# Changes to a minibinder against a Pseudonocardia universal stress protein

The starting design was a minibinder of 72 residues, with three helices and a short strand, modelled against a universal stress protein from Pseudonocardia (possibly one domain of it).

Target: MTETRDIRDRVGVLVGVDGSEPSKSALRWAVRYAKAIGETVHAVIAWERPTIFGLEVPVGVDVDFAADALTVLTNTVDATLGPNPEVKIRTSVFEGHPALVLVREARGADILAVGNRGRSTVFAITLGSVSLHCVSHAPCPVVVARKAQE

Starting design: MSEEELVRKAYKEFLEKMKEVIKKGTGEEQEKEGKEVLKEYLKKIKYDMQDDTELHPGNFKEYFPRQIKEFQ

Computed backbone of the complex, before any changes:
């Protein structure tokens, strides 16, 4: 598994988005970095089927989880960066556990940016489960961002 | 040399230094050294660190060999 993608298929920074304030901070960091190196940002959201009584919700339930995830991703990008960001932003929606999706997709990125767990857990400098997994397993550097409001 | 070429050179130097960190063993000192190498890279491309971010070198064993492939 040493072989791979054309270098031109890579992005400068991959960022995980879930609509939280820390993920918005990660997105802002990613844009600044991508601008500094003349590259693009790849914003990714991962979704999972919920479980009920230990079983996954069946296919055909009247909910489009992928479309909902895309809406969260698009709204987060628009609300955070506005209509005319200074870099090219690619967006992708994947089904799967967020931590696993991000580590997998980070193979094509120079740096991965993620939000931490949330404001209250940031005071204890404790990473959430997604960011903890990323820092331990990502095949590239990881930047963990907290809420930036002062 | 163009700004883009300077950034690419800095990134290649970063990867080369990370290869040396990987060779030096394991543990907390390796991670600390990796963090310093990453910090130096960001400084070379003149990107100021944010107070609300933390840098982590990631999993050295799984580093994508993008620059390594260029050396093969």
């Amino acid at each position: 598994m040493t072989e791979t993608r054309d270098i031109r298929d890579r992005v400068g920074v991959l960022v995980g988005v879930d609509g939280s304030e820390p993920s918005k901070s990660a997105l802002r960091w990613a844009v600044r970095y991508a601008k500094a190196i003349g590259e693009t940002v790849h914003a990714v959201i991962a979704w999972e089927r919920p479980t009920i009584f230990g079983l996954e919700v069946p296919v055909g339930v009247d909910v489009d989880f992928a479309a909902d995830a895309l809406t969260v991703l698009t709204n987060t990008v628009d609300a955070t960066l506005g209509p005319n960001p200074e870099v090219k932003i690619r967006t992708s929606v994947f089904e799967g556990h967020p931590a696993l999706v991000l580590v997998r997709e980070a193979r094509g990125a120079d740096i991965l940016a993620v939000g931490n767990r949330g404001r209250s857990t940031v005071f204890a400098i404790t990473l959430g489960s997604v960011s903890l997994h990323c820092v331990s397993h990502a095949p590239c550097p990881v930047v963990v961002a907290r809420k930036a409001q002062e | 040399m163009s700004e883009e070429e300077l950034v690419r050179k800095a990134y290649k130097e970063f990867l080369e230094k990370m290869k040396e960190v990987i060779k030096k063993g394991t543990g907390e000192e390796q991670e600390k050294e990796g963090k310093e190498v990453l910090k130096e890279y960001l400084k070379k491309i003149k990107y100021d660190m944010q107070d609300d971010t933390e840098l982590h070198p990631g999993n050295f064993k799984e580093y994508f060999p993008r620059q390594i492939k260029e050396f093969q």

The binder's strand paired with the target strand at Val142 and Val144. Its first two helices met target Trp29, Tyr33, Ile37 and Pro141, while its third lay over the target loop around Pro139.

All structures and outcomes described here are computational predictions, not experimental measurements. Each round made several changes to the parent, the best design up to then. Changed residues are always the binder's.

## Round 1: Thr53Val, Phe60Lys, Phe71Leu

Valine went in place of Thr53, which lay against target Trp29, Val143 and Ala145. Lysine replaced Phe60 and leucine Phe71, neither in steady contact with the target.

The modelled interface improved, and this design became the parent. Val53 kept the same partners, while positions 60 and 71 stayed clear. Exchanging a hydroxyl for a methyl probably suited that nonpolar patch, although the change was not tested alone.

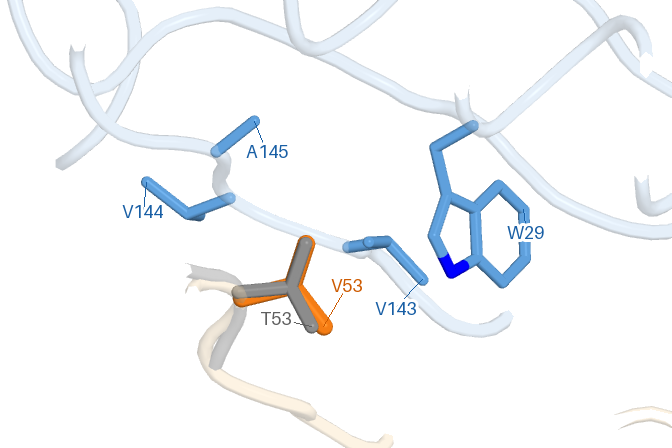
Valine in place of Thr53 beside target Trp29, Val143 and Ala145, with the old side chain gray, the new one orange and the target blue. Only one of the repeated predictions is pictured each time, with dashes for its possible hydrogen bonds; the text goes by what most predictions agree on, which may be fewer bonds.

## Round 2: Tyr47Trp, Leu55Met, Ile68Gln

Tryptophan went in place of Tyr47, which hydrogen-bonded to target Trp29 and also touched Arg32 and Tyr33. Methionine replaced Leu55, which grazed target Val142 and Val143, and glutamine replaced the noncontacting Ile68.

Predicted affinity was much lower. Met55 gained contacts, but Trp47 lacked the hydrogen bond, and binder Leu42 and Ile45 left target Tyr33. The larger ring may have displaced the second helix.

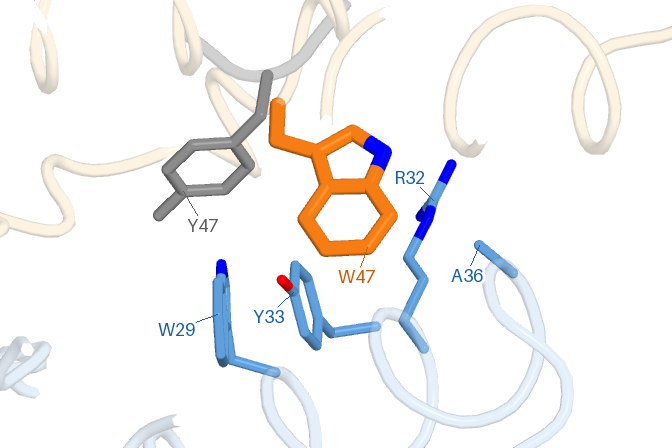
Tryptophan in place of Tyr47 near target Trp29, Arg32 and Tyr33, with the old binder laid onto the new pose.

## Round 3: Leu38Lys, Val53Ile, Glu54Arg, Leu55Phe

Lysine went in place of Leu38, which rested on target Pro141. Along the strand, isoleucine replaced Val53 on the Trp29 patch, arginine replaced Glu54, backbone-paired with target Val144, and phenylalanine replaced the lightly touching Leu55.

The modelled interface deteriorated sharply, leaving no reliable pose. A crowded strand or a charge beside target Pro141 could have been responsible.

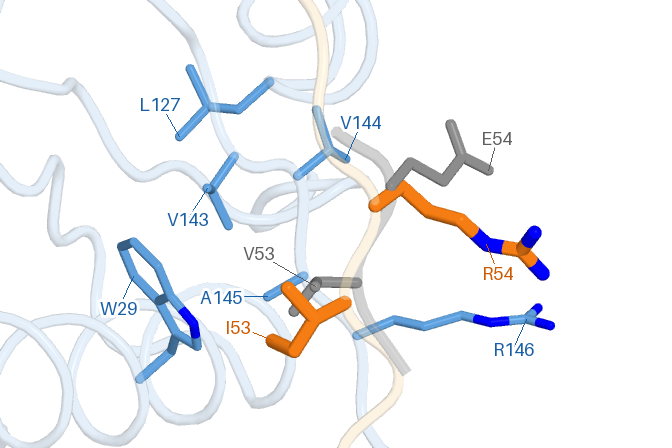
Isoleucine in place of Val53 and arginine in place of Glu54, near target Trp29, Val143 and Val144.

## Round 4: Tyr11His, Tyr47Trp, Leu71Phe

Histidine went in place of Tyr11, which touched target Asp110, tryptophan in place of Tyr47 at target Trp29, and phenylalanine in place of the noncontacting Leu71.

Predicted affinity was lower. The binder shifted, His11 hydrogen-bonded to target Tyr33 and Asp110, and Phe71 reached a patch around target Phe94. Yet binder Leu42 and Ile45 again left target Tyr33, casting suspicion on Trp47, the change shared with round 2.

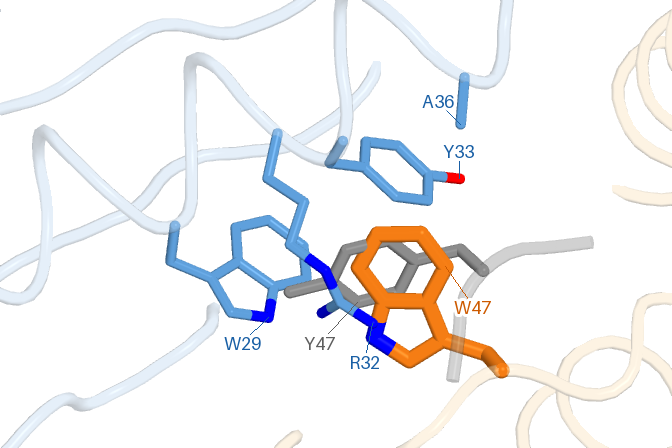
Tryptophan in place of Tyr47 among target Trp29, Arg32, Tyr33 and Ala36.

## Round 5: Val7Ile, Val53Arg, Glu54Thr

Isoleucine went in place of Val7, which touched target Ile37. Arginine replaced Val53, beside target Trp29 and Val143, and threonine replaced the backbone-paired Glu54.

The binder's predicted affinity was far lower, and it could not be placed with confidence. Long, charged arginine was probably a poor fit for valine's nonpolar site.

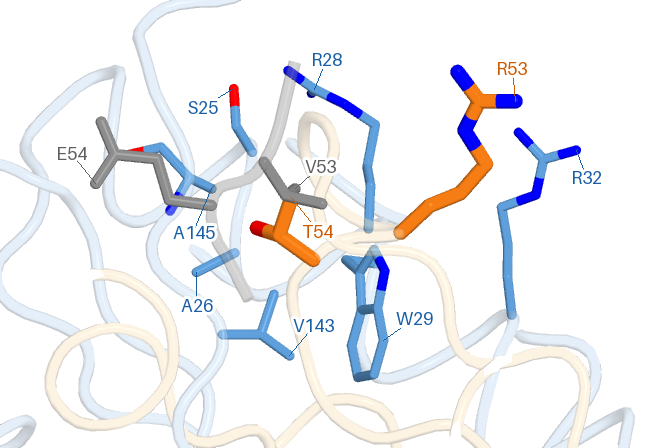
Arginine in place of Val53 and threonine in place of Glu54, laid onto the parent's pose near target Trp29, Arg32 and Val143.

## Round 6: Val7Leu, Glu54Tyr, Tyr63Ile

Leucine went in place of Val7, next to target Ile37, and tyrosine in place of Glu54, opposite target Val144. Isoleucine replaced Tyr63, which covered target Pro139, Cys140 and Pro141.

The modelled interface deteriorated. In a shifted pose, Leu7 met target Tyr33 and Ala36, and Tyr54 kept the backbone pairing, but Ile63 had no steady partner. Aromatic rings stack well on proline, so losing this one may have mattered.

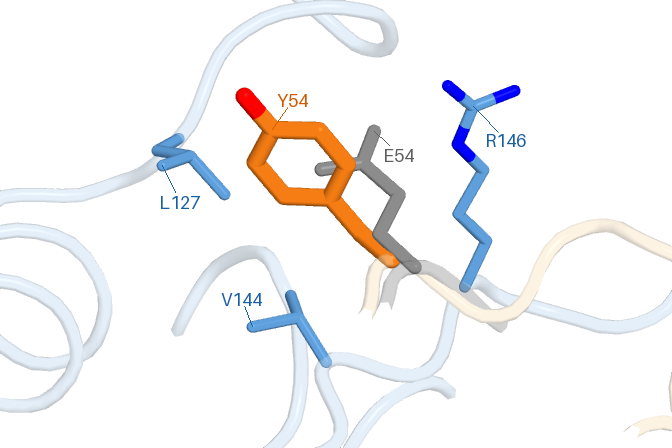
Tyrosine in place of Glu54 near target Leu127, Val144 and Arg146.

## Round 7: Tyr11Met, Leu38Met, His56Asn

Methionine went in place of both Tyr11, at target Asp110, and Leu38, at target Pro141. Asparagine replaced His56, which paired with the backbone of target Val142 and lay on Val135, Val142 and Val144.

Predicted affinity was much lower, with no dependable pose. Small, polar asparagine may have covered those valines poorly.

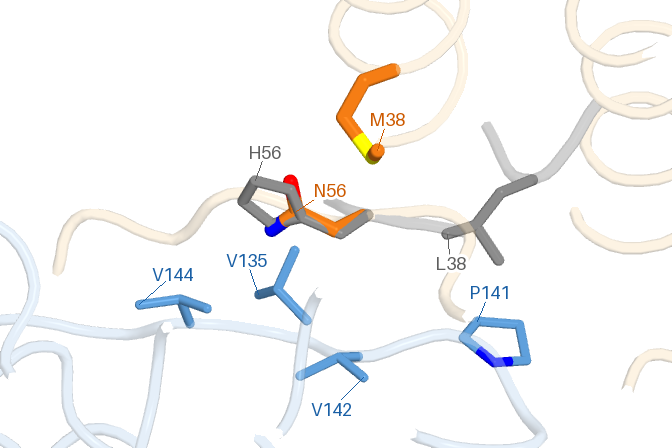
Asparagine in place of His56 and methionine in place of Leu38, near target Val135, Pro141, Val142 and Val144.

## Round 8: Phe14Met, Val53Glu, Asn59Asp

Methionine went in place of Phe14, which touched target Pro141, and glutamate in place of Val53 on the Trp29 patch. Aspartate replaced Asn59, which touched target His137 and bonded to the backbone of Ala138.

The modelled interface deteriorated badly, and no convincing pose emerged. As in round 5, burying a charge at position 53 was a plausible cause.

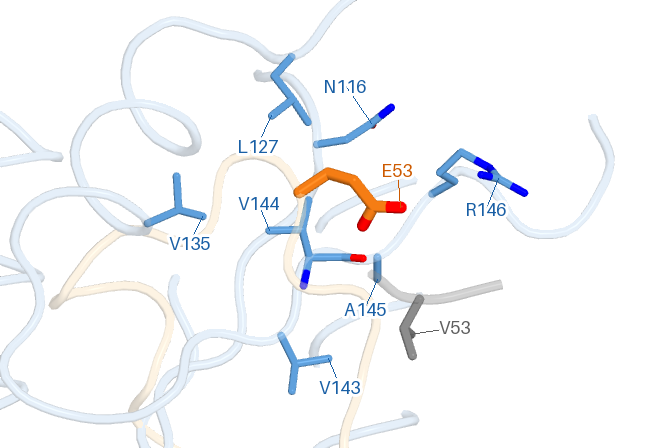
Glutamate in place of Val53, laid onto the parent's pose near target Val143, Ala145 and Arg146.

## Round 9: Met49Gln, Gln50Phe, Gly58Tyr, Tyr63Met

Glutamine went in place of Met49 and phenylalanine in place of Gln50, both grazing target Arg32. Tyrosine replaced Gly58, which skimmed the target's Pro139 loop, and methionine replaced Tyr63, which covered it.

Predicted affinity was far lower. Gln49 made a backbone hydrogen bond to target Arg32, and Phe50 met target Trp29. Tyr58 took over the loop while Met63 lost contact, and the binder moved, perhaps because glycine's position had little room for a ring.

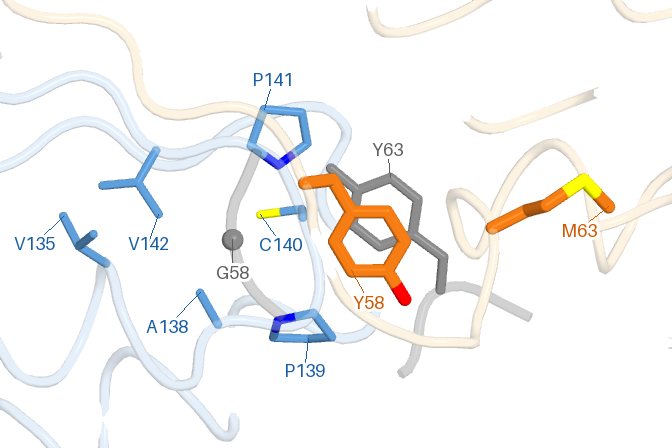
Tyrosine in place of Gly58 and methionine in place of Tyr63, near target Pro139, Cys140 and Pro141.

## Round 10: Tyr41Ile, Glu62Leu, Ile68Ser

Isoleucine went in place of Tyr41, which touched and hydrogen-bonded to target Tyr33. Leucine replaced Glu62, beside target Pro139, and serine the noncontacting Ile68.

A large deterioration of the modelled interface left the pose unresolved. Isoleucine could not supply Tyr41's hydrogen bond, and serine may have weakened the binder's own packing.

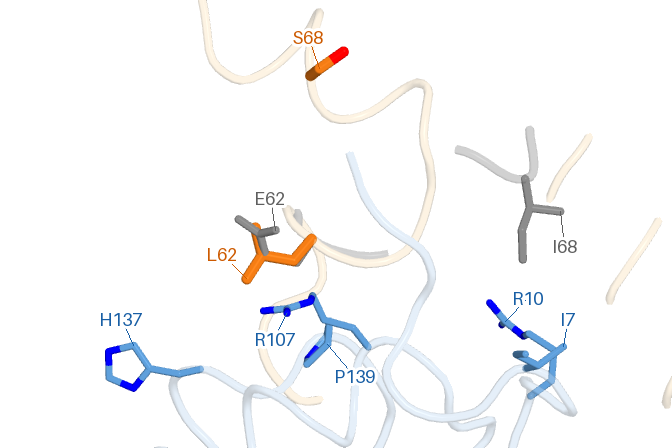
Leucine in place of Glu62 and serine in place of Ile68, with target Arg107, His137 and Pro139.

## Round 11: Leu55Asn, Lys60Phe, Arg66Gln

Asparagine went in place of Leu55, which brushed target Val142 and Val143, and phenylalanine in place of the noncontacting Lys60. Glutamine replaced Arg66, which hydrogen-bonded to the backbone of target Pro139.

Predicted affinity was much lower, and the placement was unreliable. Asparagine, polar and a poor strand former, may have unsettled the pairing.

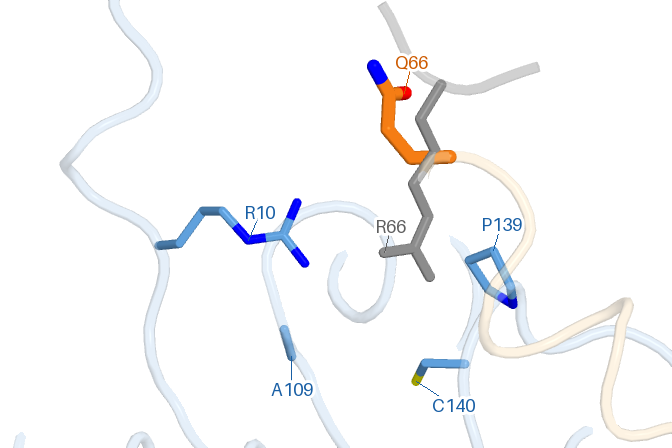
Glutamine in place of Arg66, laid onto the parent's pose near target Arg10, Pro139 and Cys140.

## Round 12: Tyr11His, Glu36Ala, His56Tyr, Arg66Ile

Histidine went in place of Tyr11, at target Asp110, and alanine in place of the noncontacting Glu36. Tyrosine replaced His56, over the target's valines, and isoleucine replaced Arg66, bonded to target Pro139.

The modelled interface improved, giving a new parent with a shifted pose. His11 hydrogen-bonded to target Tyr33 and Asp110, and binder Arg8 formed a salt bridge with target Glu39. Tyr56 kept the pairing and lay on target Val135 and Val144, which its larger ring may have covered better. Neither Ala36 nor Ile66 held a contact, so Arg66's bond appeared dispensable.

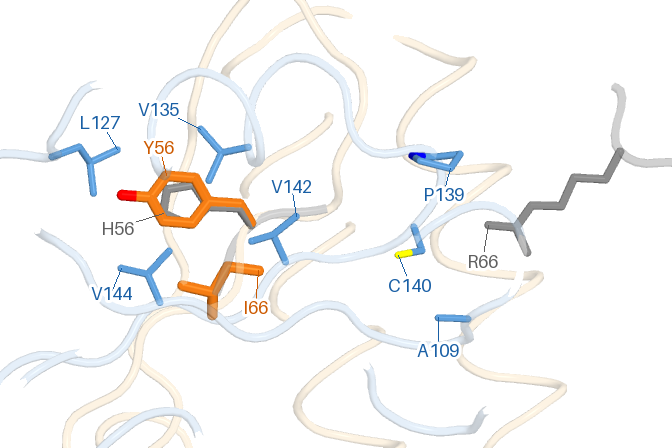
Tyrosine in place of His56 and isoleucine in place of Arg66, near target Val135, Pro139 and Val144.

## Round 13: Val7Ala, Arg8Phe, Asn59Ser

Alanine went in place of Val7, on target Ile37, and phenylalanine in place of Arg8, which bonded to target Gly38 and Glu39. Serine replaced Asn59, backbone-bonded to target Ala138.

Predicted affinity was essentially unchanged, and the parent stayed. Ala7, Phe8 and Ser59 touched target Ile37, Glu39 and His137 respectively. The old polar bonds were gone, perhaps offset by a new salt bridge from binder Lys12 to target Asp110.

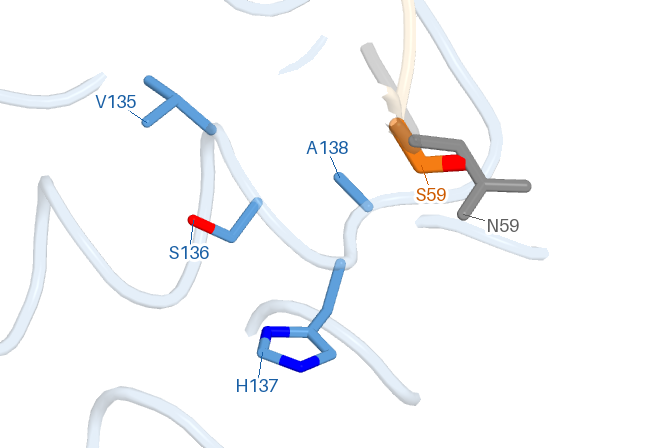
Serine in place of Asn59 near target Ser136, His137 and Ala138.

## Round 14: Met49Thr, Val53Tyr, Lys60His, Tyr63Ile

Threonine went in place of Met49, now lying on target Trp29, Arg32 and Tyr33, and tyrosine in place of Val53 on the Trp29 patch. Histidine replaced Lys60, which grazed target Ser136, and isoleucine replaced Tyr63, now touching target Leu132, Val135 and Ser136.

The modelled interface deteriorated. Tyr53 kept valine's partners and added a hydrogen bond to the backbone of target Ser25. However, Thr49 only bonded to target Arg32 and Ile63 touched only target Val135, so lost packing probably outweighed the new bonds.

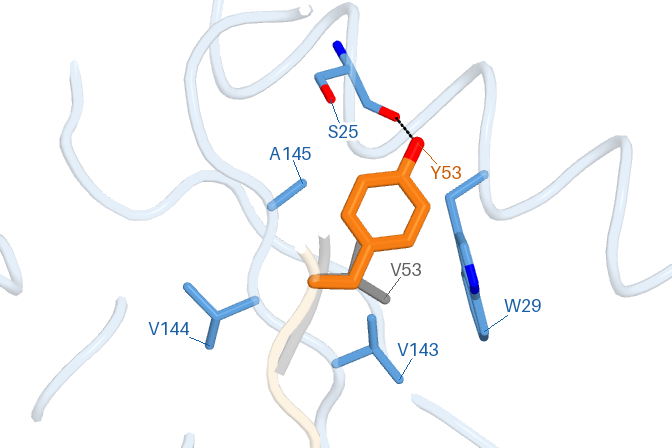
Tyrosine in place of Val53 near target Ser25, Trp29, Val143 and Ala145.

## Round 15: Arg8His, Leu15Tyr, Tyr56His

Histidine went in place of both Arg8, bridged to target Glu39, and Tyr56, on target Val135 and Val144. Tyrosine replaced Leu15, which touched target Asp110 and Pro141.

Predicted affinity was far lower. In the shifted pose His56 kept tyrosine's partners, but His8 barely reached the target, Tyr15 traded its packing for a hydrogen bond, and binder His11 lost its bond to target Asp110. Disturbance of the first helix was one possible cause.

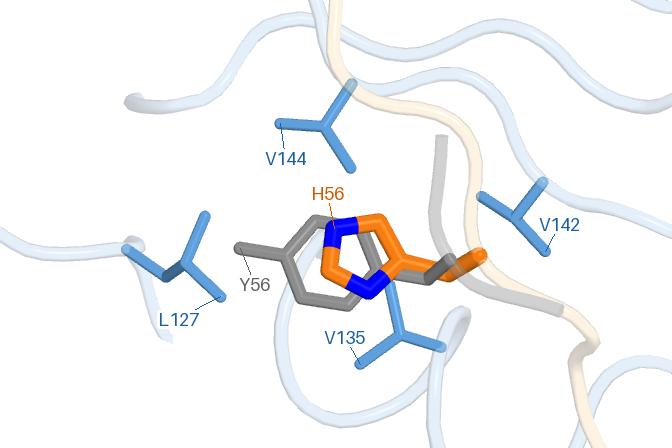
Histidine in place of Tyr56 near target Val135, Val142 and Val144.

## Round 16: Tyr47Glu, Leu55Ile, Glu70Leu

Glutamate went in place of Tyr47, which hydrogen-bonded to target Trp29. Isoleucine replaced Leu55, on target Pro141 and Val143, and leucine replaced the noncontacting Glu70.

Predicted affinity was higher, and the changes were kept. Glu47 had no steady partner, Ile55 rested on target Val143, and Leu70 grazed target Ile7 and Gly108. The pose shifted, breaking binder Arg8's salt bridge but pairing binder Glu3 and Glu4 with target Arg32 and Lys35. These bridges and isoleucine's preference for strands may both have helped.

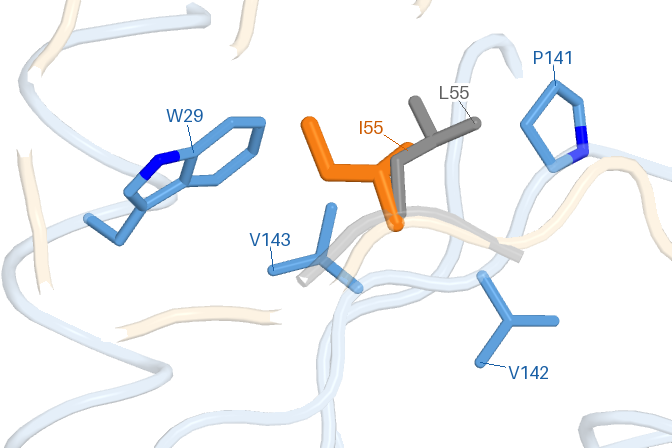
Isoleucine in place of Leu55 near target Trp29, Pro141 and Val143.

## The final design

The best design combined the changes of rounds 1, 12 and 16. Its modelled interface was confidently placed and much improved over the start.

Final design: MSEEELVRKAHKEFLEKMKEVIKKGTGEEQEKEGKAVLKEYLKKIKEDMQDDVEIYPGNKKEYFPIQIKLLQ

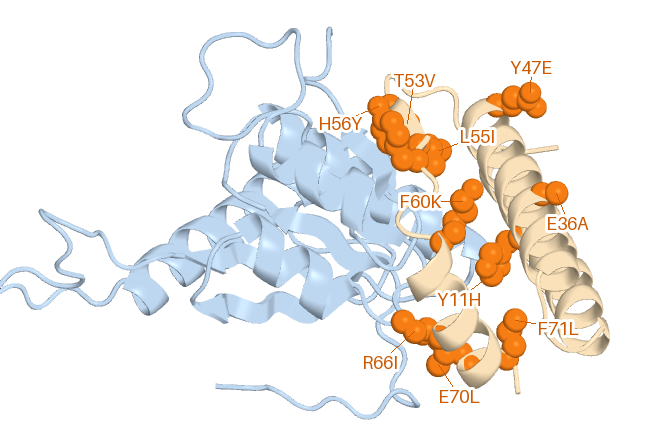
The final complex, with the target pale blue, the binder pale orange and side chains that differ from the start as orange spheres.

## What the target wanted from a binder

The predictions favored a strand paired with target Val142 and Val144, carrying compact, nonpolar valine at binder position 53, leucine or isoleucine at 55 and a ring at 56. Around it, the final model used binder Tyr63 on the target's proline loop, binder Tyr41, Ile45 and Met49 around target Trp29 and Tyr33, and acidic side chains facing target Arg32 and Lys35.

They disfavored designs with a charged or larger residue at binder position 53, tryptophan at 47, asparagine at 55 or 56, tyrosine at 58, or no ring at 41 or 63. Because changes always came in groups, each of these preferences remained an inference.